# Nanobody substitutions against an EFG/EF2 domain-containing protein

The target is a translation elongation factor EFG/EF2 domain-containing protein.

Target sequence: MAAHRRLPVPVPGVRARVTLNIGGCGPYAHIVADFEPPGPGGGVLELISIVPKRRLPKAMLPALREGLLEGLGGVSAAVLVTDGSFDEVSSWDLGYRMAGREAGRAALIGAGLLPPEEAGTLRWTTWPGQPRPKRRPRPYG

Starting nanobody, numbered sequentially: QLQLVESGGGLVQAGGSMRLSCAASRNLDYIYMGWHRQAPGKQRELVAKIIRVFKIYADSVKGRFTISRDNTKNTVYLQMNSLKVEDTAVYYCAAYDINTEEDYWGQGTQVTVSS

In silico complex, binder last:
């Protein structure tokens, strides 16, 4: 590869709300995050949370980071988690990894690094300005 | 310990501009900085935060206020443009040390916007 890519523009307000329910045990994970181009000294992924521990325990951040790295696919970024939800029974590290993966992929779409139609592949993620899902064409227009 | 000193407040006419400064007593590595305000009879509210590359603004000030920092001077600024009477408040500099998880507050500086 000739160079490591970086997120070229901000993608704010990415909401990933993973809701699976296998016997009432989740996984459930909910985050809202802003994505920015990387800053100096931030490395491949600078992950910061300002969410109170009761709504996003620090113990979940490693799993969230792993998901974000997967979703961003080697594109460097800074990520600020501004909101979240945690349920003591159903919120596991798997849910946050899934949320991170979807949120990272959403950031690539929102930043123009993936085609807009890829937004339809996201199960749990929305953001302001996301491409609308492709609609079936009407027969006459 | 971290000490914060605000400056730049005062009286300004509506539509005018003002710049607040907050000097910290040590470097800002691992320190998140911001501004809050409290108008008479109201609760203190966030105005702006700067966290690394992230700048966060209250909806009421977006497009009019700009937060910035100068790490060489250990100082955070709030540029306030298009000021309105409802911006009248005591403005507090705030800092959060991510290593110690402690909050620090300045003593506040009065901003008064006259019509």
């Amino acid at each position: 590869m000739a160079a490591h890519r970086r997120l070229p523009v901000p993608v704010p307000g990415v909401r990933a709300r993973v809701t699976l329910n296998i016997g009432g045990c989740g996984p459930y994970a909910h985050i809202v995050a802003d994505f920015e181009p990387p800053g100096p000294g931030g490395g491949v992924l600078e992950l910061i949370s300002i969410v109170p521990k009761r709504r996003l325990p620090k113990a979940m951040l490693p799993a969230l980071r792993e998901g974000l790295l997967e979703g961003l696919g080697g594109v460097s970024a800074a990520v600020l988690v501004t909101d979240g939800s945690f349920d003591e029974v159903s919120s596991w590290d798997l849910g946050y990894r899934m949320a991170g993966r979807e949120a990272g992929r959403a950031a690539l779409i929102g930043a123009g690094l993936l085609p807009p139609e890829e937004a339809g592949t996201l199960r749990w993620t929305t953001w302001p300005g996301q491409p609308r899902p492709k609609r079936r064409p009407r027969p006459y227009g | 310990q971290l000490q914060l000193v605000e400056s730049g407040g005062g009286l300004v006419q509506a539509g005018g501009s003002m710049r607040l400064s907050c000097a910290a007593s040590r470097n800002l590595d691992y320190i998140y900085m911001g501004w809050h305000r409290q108008a008479p009879g109201k609760q203190r509210e966030l105005v702006a935060k700067i966290i690394r590359v992230f700048k966060i603004y209250a909806d009421s000030v977006k497009g009019r206020f700009t937060i910035s920092r100068d790490n060489t001077k250990n100082t955070v600024y709030l540029q306030m443009n298009s000021l309105k009477v409802e911006d009248t408040a005591v403005y507090y500099c705030a800092a959060y040390d991510i290593n110690t998880e402690e909050d620090y507050w300045g003593q506040g500086t009065q901003v008064t916007v006259s019509s």

All structures and binding outcomes here are computed rather than measured.

## K49V/V53I

In the starting design, the first baseline, binder V53 rests against target E36, while binder K49 has no steady partner. Keep or toss K49V/V53I?

Result: Toss; predicted binding worsens. The mutant has no reliably modelled binding position, so contacts cannot show which substitution is responsible.

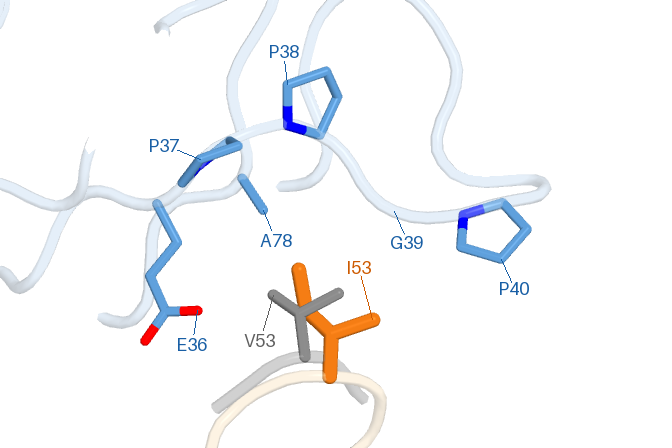
V53I near target E36 and A78, with the old side chain gray, the new one orange and target residues blue. Only one of the repeated predictions is pictured each time, with dashes for its possible hydrogen bonds; the text counts only contacts that most of the models share.

## V53I/F54W

In the binder's CDR2, V53 touches target E36, and F54 lies against target D34, E36, A78, V79 and L80. Does V53I/F54W reduce the binder's hold?

Result: Yes, the predicted hold is greatly reduced. No convincing complex emerges, perhaps because tryptophan is too large for the strand surface that phenylalanine covers.

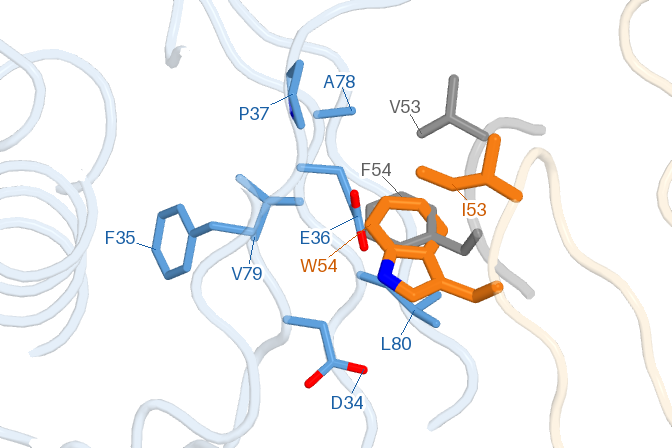
F54W and V53I beside target D34, E36 and L80.

## Y32W/I51R/R52G/F54Y

Binder Y32, I51 and R52 all touch target I48. R52 also forms a salt bridge with target E46 and hydrogen-bonds to the target's P40 backbone, while binder F54 covers the patch around target V79. Does Y32W/I51R/R52G/F54Y compromise binding relative to the baseline?

Result: Yes, severely, in the prediction. The binder's placement is uncertain, but adding charge and a hydroxyl at largely nonpolar contacts may contribute.

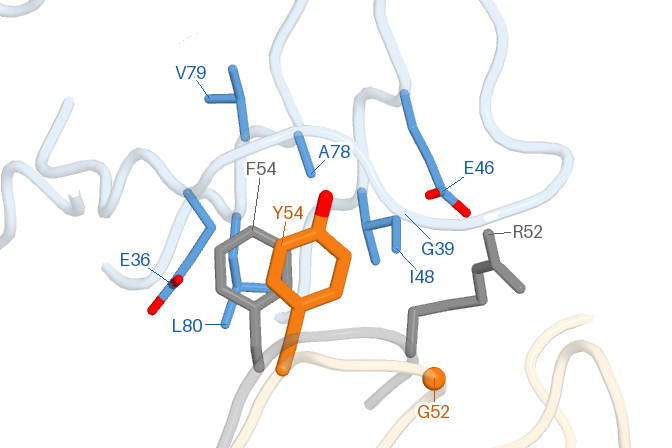
F54Y and R52G laid onto the baseline pose, near target E46, I48 and L80.

## Y32R/E101M

Binder Y32, in CDR1, leans on target I48, and E101, in CDR3, forms salt bridges with target K53 and K58. Weaker or stronger: the binder with Y32R/E101M?

Result: Predicted to be much weaker, with no dependable docking. Methionine cannot pair with the lysines, and arginine probably suits a hydrophobic neighbor poorly.

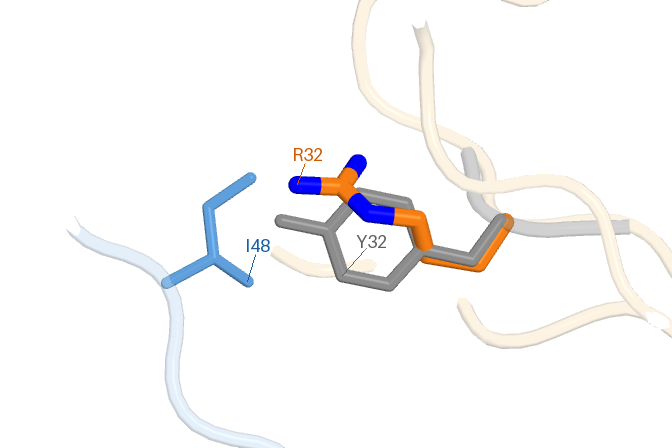
Y32R laid onto the baseline pose beside target I48.

## R52Y/F54W

Binder R52 pairs with target E46, and binder F54 sits on the strands carrying target E36 and L80. Keep or toss R52Y/F54W?

Result: Toss; computed binding worsens sharply. The complex is poorly defined, and two bulky new rings may crowd CDR2 off the surface.

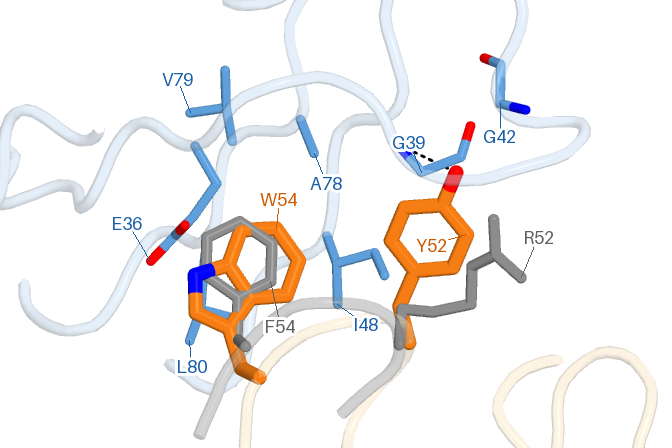
R52Y and F54W near target E36, I48 and L80.

## I51L/R52Y/V53H/I56W

Along the binder's CDR2, I51 meets target I48, R52 meets E46 and I48, V53 meets E36, and I56 meets L80. Does I51L/R52Y/V53H/I56W loosen the hold on the target?

Result: Yes, the modelled hold is far looser. No trustworthy arrangement appears, possibly because this loop cannot accommodate so many added rings.

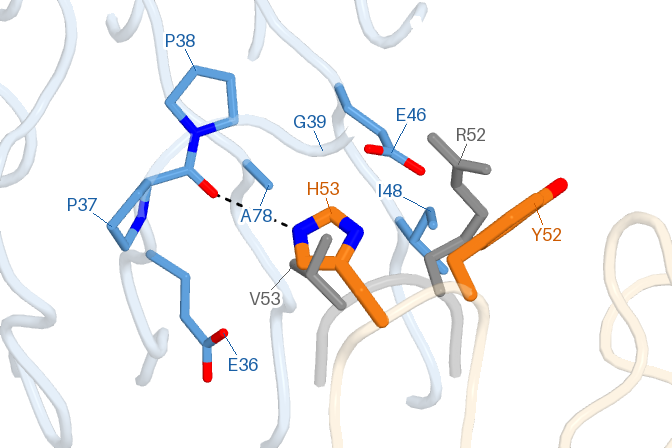
R52Y and V53H near target E36, E46 and I48.

## Y30N/I56N

Binder Y30, in CDR1, makes no lasting contact, while binder I56 touches target L80. Does Y30N/I56N compromise binding?

Result: No, it is a predicted improvement and becomes the baseline. Neither asparagine has a steady partner, but the binder shifts: its Y32 moves from target I48 to I50, and its E101 gains a hydrogen bond to the target's K53 backbone. This repositioning may outweigh the lost contact with L80.

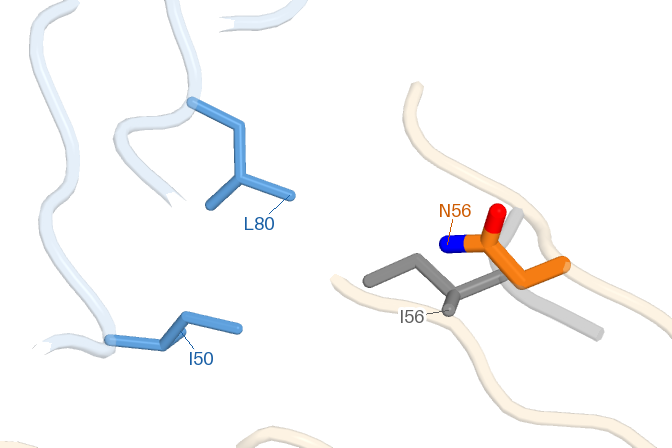
I56N near target I50 and L80.

## Y32L/R52S

Binder Y32 now rests on target I50, while binder R52 lies along target E46 and I48, salt-bridging to E46. Weaker or stronger: the binder with Y32L/R52S?

Result: Stronger in the prediction, so both substitutions carry forward. Binder L32 makes no steady contact, and S52 hydrogen-bonds to target E46. Serine may satisfy that carboxylate without the cost of immobilizing a long side chain, though its effect cannot be separated from that of Y32L.

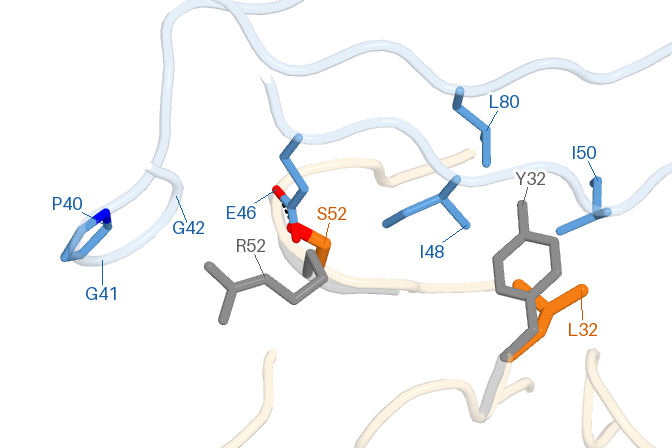
R52S and Y32L near target E46, I48 and I50.

## S52F/F54Y/I98Y/E101W

Binder S52 bonds to target E46, and binder F54 covers the V79 patch. In CDR3, I98 touches target I50, while E101 meets target P52 and bonds to the K53 backbone. Keep or toss S52F/F54Y/I98Y/E101W?

Result: Toss; expected binding falls steeply, and the mutant cannot be placed with confidence. Every side chain grows, so crowding and lost hydrogen bonds are plausible causes.

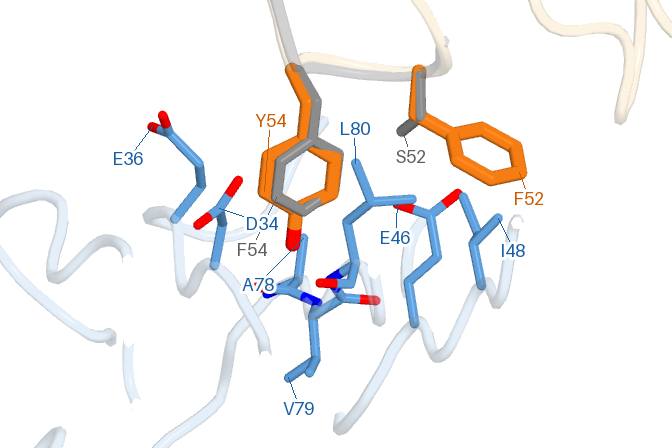
F54Y and S52F laid onto the baseline pose, near target E36, E46 and L80.

## N30Y/S52G/N99D/D103Y

Binder S52 hydrogen-bonds to target E46, and binder N99 makes a backbone hydrogen bond to target K53. Binder N30 and D103 lack steady partners. Does N30Y/S52G/N99D/D103Y reduce the hold?

Result: Yes, the predicted hold is much reduced. Binder D99 keeps the backbone bond and adds a salt bridge to target K58, but binder G52 only grazes target E46 and I48, and neither tyrosine engages. Losing serine's bond and loosening the loop may cost more than the salt bridge returns.

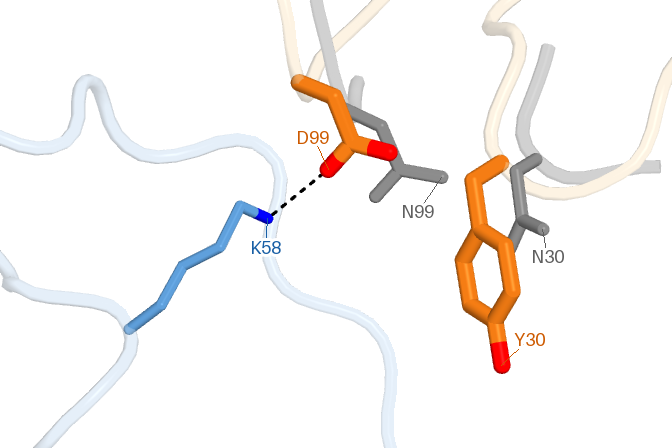
N99D and N30Y, shown with target K58.

## V53S/Y96R/I98L/E101R

Binder V53 touches target E36. In CDR3, Y96 brushes target I50, I98 rests on it, and E101 meets target P52 and K53. Does V53S/Y96R/I98L/E101R compromise binding?

Result: Yes, computed binding suffers heavily, with no clear binding geometry. Added positive charge near target K53 and K58 may be repelled.

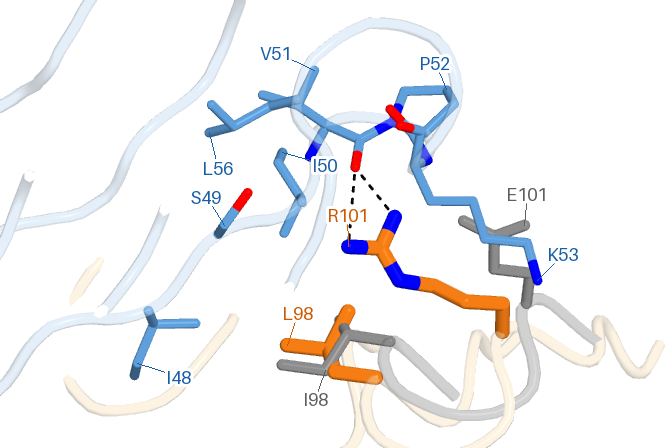
E101R and I98L near target I50, P52 and K53.

## F54Y/Y96M

Binder F54 spans target D34, E36 and A78 through L80, while binder Y96 only skims target I50. Weaker or stronger: the binder with F54Y/Y96M?

Result: Far weaker, by prediction, and without a credible complex. The phenylalanine site may not tolerate even an added hydroxyl, although Y96M could also disturb CDR3.

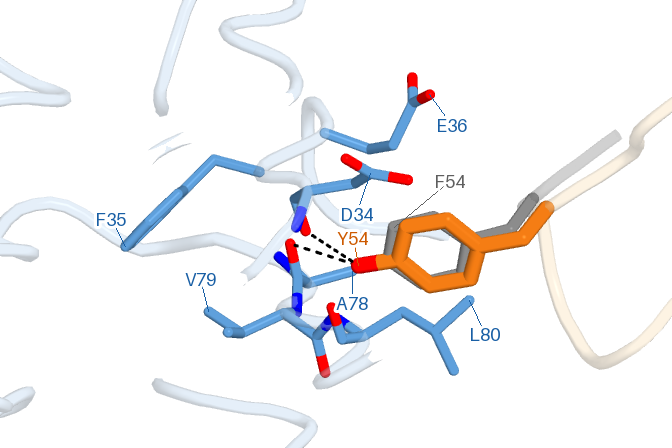
F54Y beside target D34, E36, V79 and L80.

## I51M/I98Q

Binder I51 nestles against target I48 and L80, and binder I98 against target I50. Keep or toss I51M/I98Q?

Result: Toss; predicted binding is far worse, and the docking is unresolved. Flexible methionine and polar glutamine probably match these hydrophobic residues less well than isoleucine does.

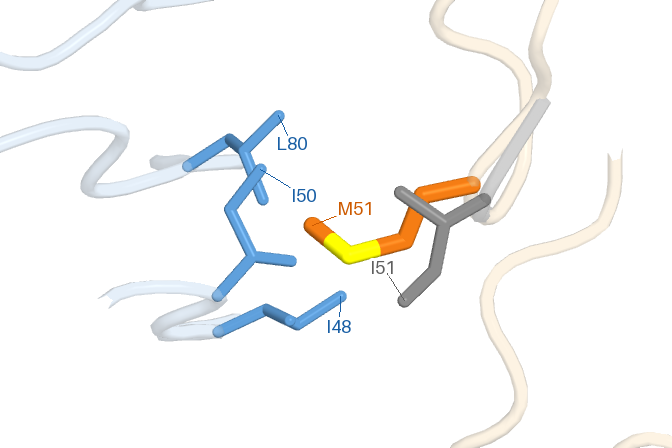
I51M laid onto the baseline pose, near target I48, I50 and L80.

## S52R/F54R

Binder S52 bonds to target E46, and binder F54 lies across target D34, E36 and A78 through L80. Does S52R/F54R weaken the hold?

Result: Yes, the modelled hold drops greatly, with no settled orientation. Earlier baselines accommodate R52, so suspicion falls on F54R: nearby acidic residues may not compensate for lost aromatic packing.

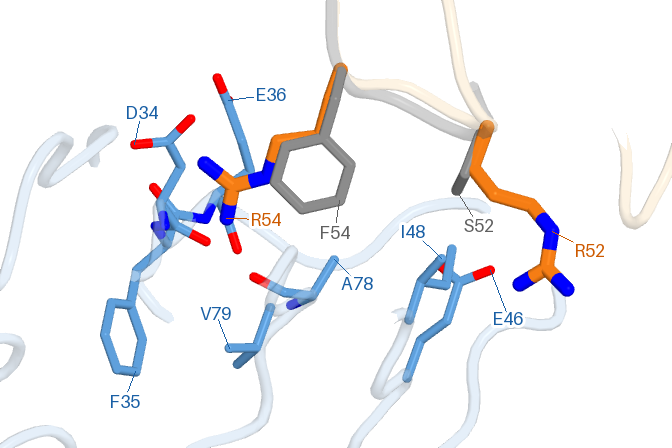
F54R and S52R laid onto the baseline pose, near target D34, E36 and E46.

## D29N/N56Y/I98V/D103N

Binder I98 touches target I50, while binder D29, N56 and D103 have no consistent contacts. Does D29N/N56Y/I98V/D103N compromise binding?

Result: No, predicted binding improves, and this mutant becomes the baseline. Binder Y56 hydrogen-bonds to target D34 and lies against L80. Binder V98 still touches target I50 and gains a backbone hydrogen bond to target K58, while both new asparagines stay unengaged. Tyrosine's ring and hydroxyl seem suited to a mixed nonpolar and acidic site, but no substitution is tested alone.

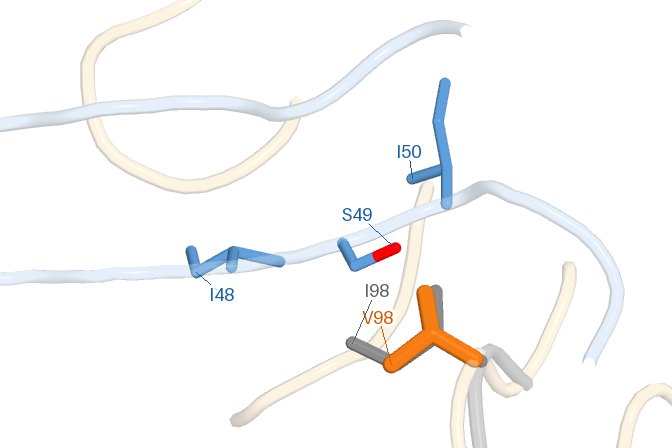
I98V near target I48, S49 and I50.

## What this target wants from a binder

The best design of the series carries D29N/Y30N/Y32L/R52S/I56Y/I98V/D103N. It has a confidently modelled interface and is predicted to bind far better than the start.

Final sequence: QLQLVESGGGLVQAGGSMRLSCAASRNLNNILMGWHRQAPGKQRELVAKIISVFKYYADSVKGRFTISRDNTKNTVYLQMNSLKVEDTAVYYCAAYDVNTEENYWGQGTQVTVSS

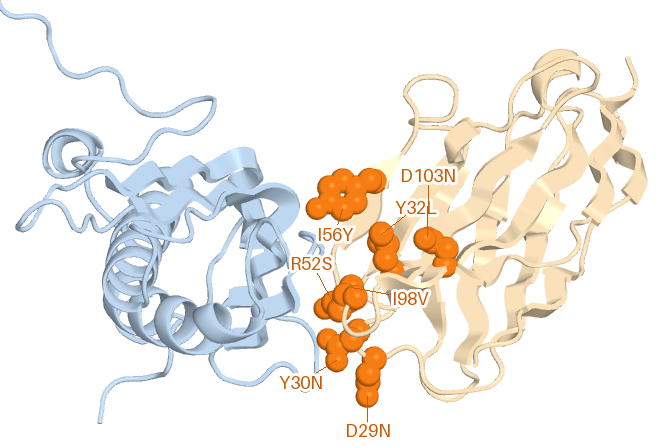
The final complex, with the target pale blue, the binder pale orange and side chains that differ from the start as orange spheres.

Every mutant combines substitutions, so preferences at single positions are inferences. In the binder's CDR2, the predictions favor phenylalanine at 54 on the target's strands, with branched hydrophobic I51 against target I48 and L80, and V53 against target E36. They also favor a small hydrogen-bonding serine at 52 for target E46, and tyrosine at 56 for target D34 and L80.

In CDR3, they favor a compact hydrophobic residue such as valine at 98 against target I50, and glutamate at 101 beside target K53.

They disfavor mutants that replace binder F54, even with another aromatic residue, put rings or glycine at 52, alter 51 or 53, or give up the negative charge at 101.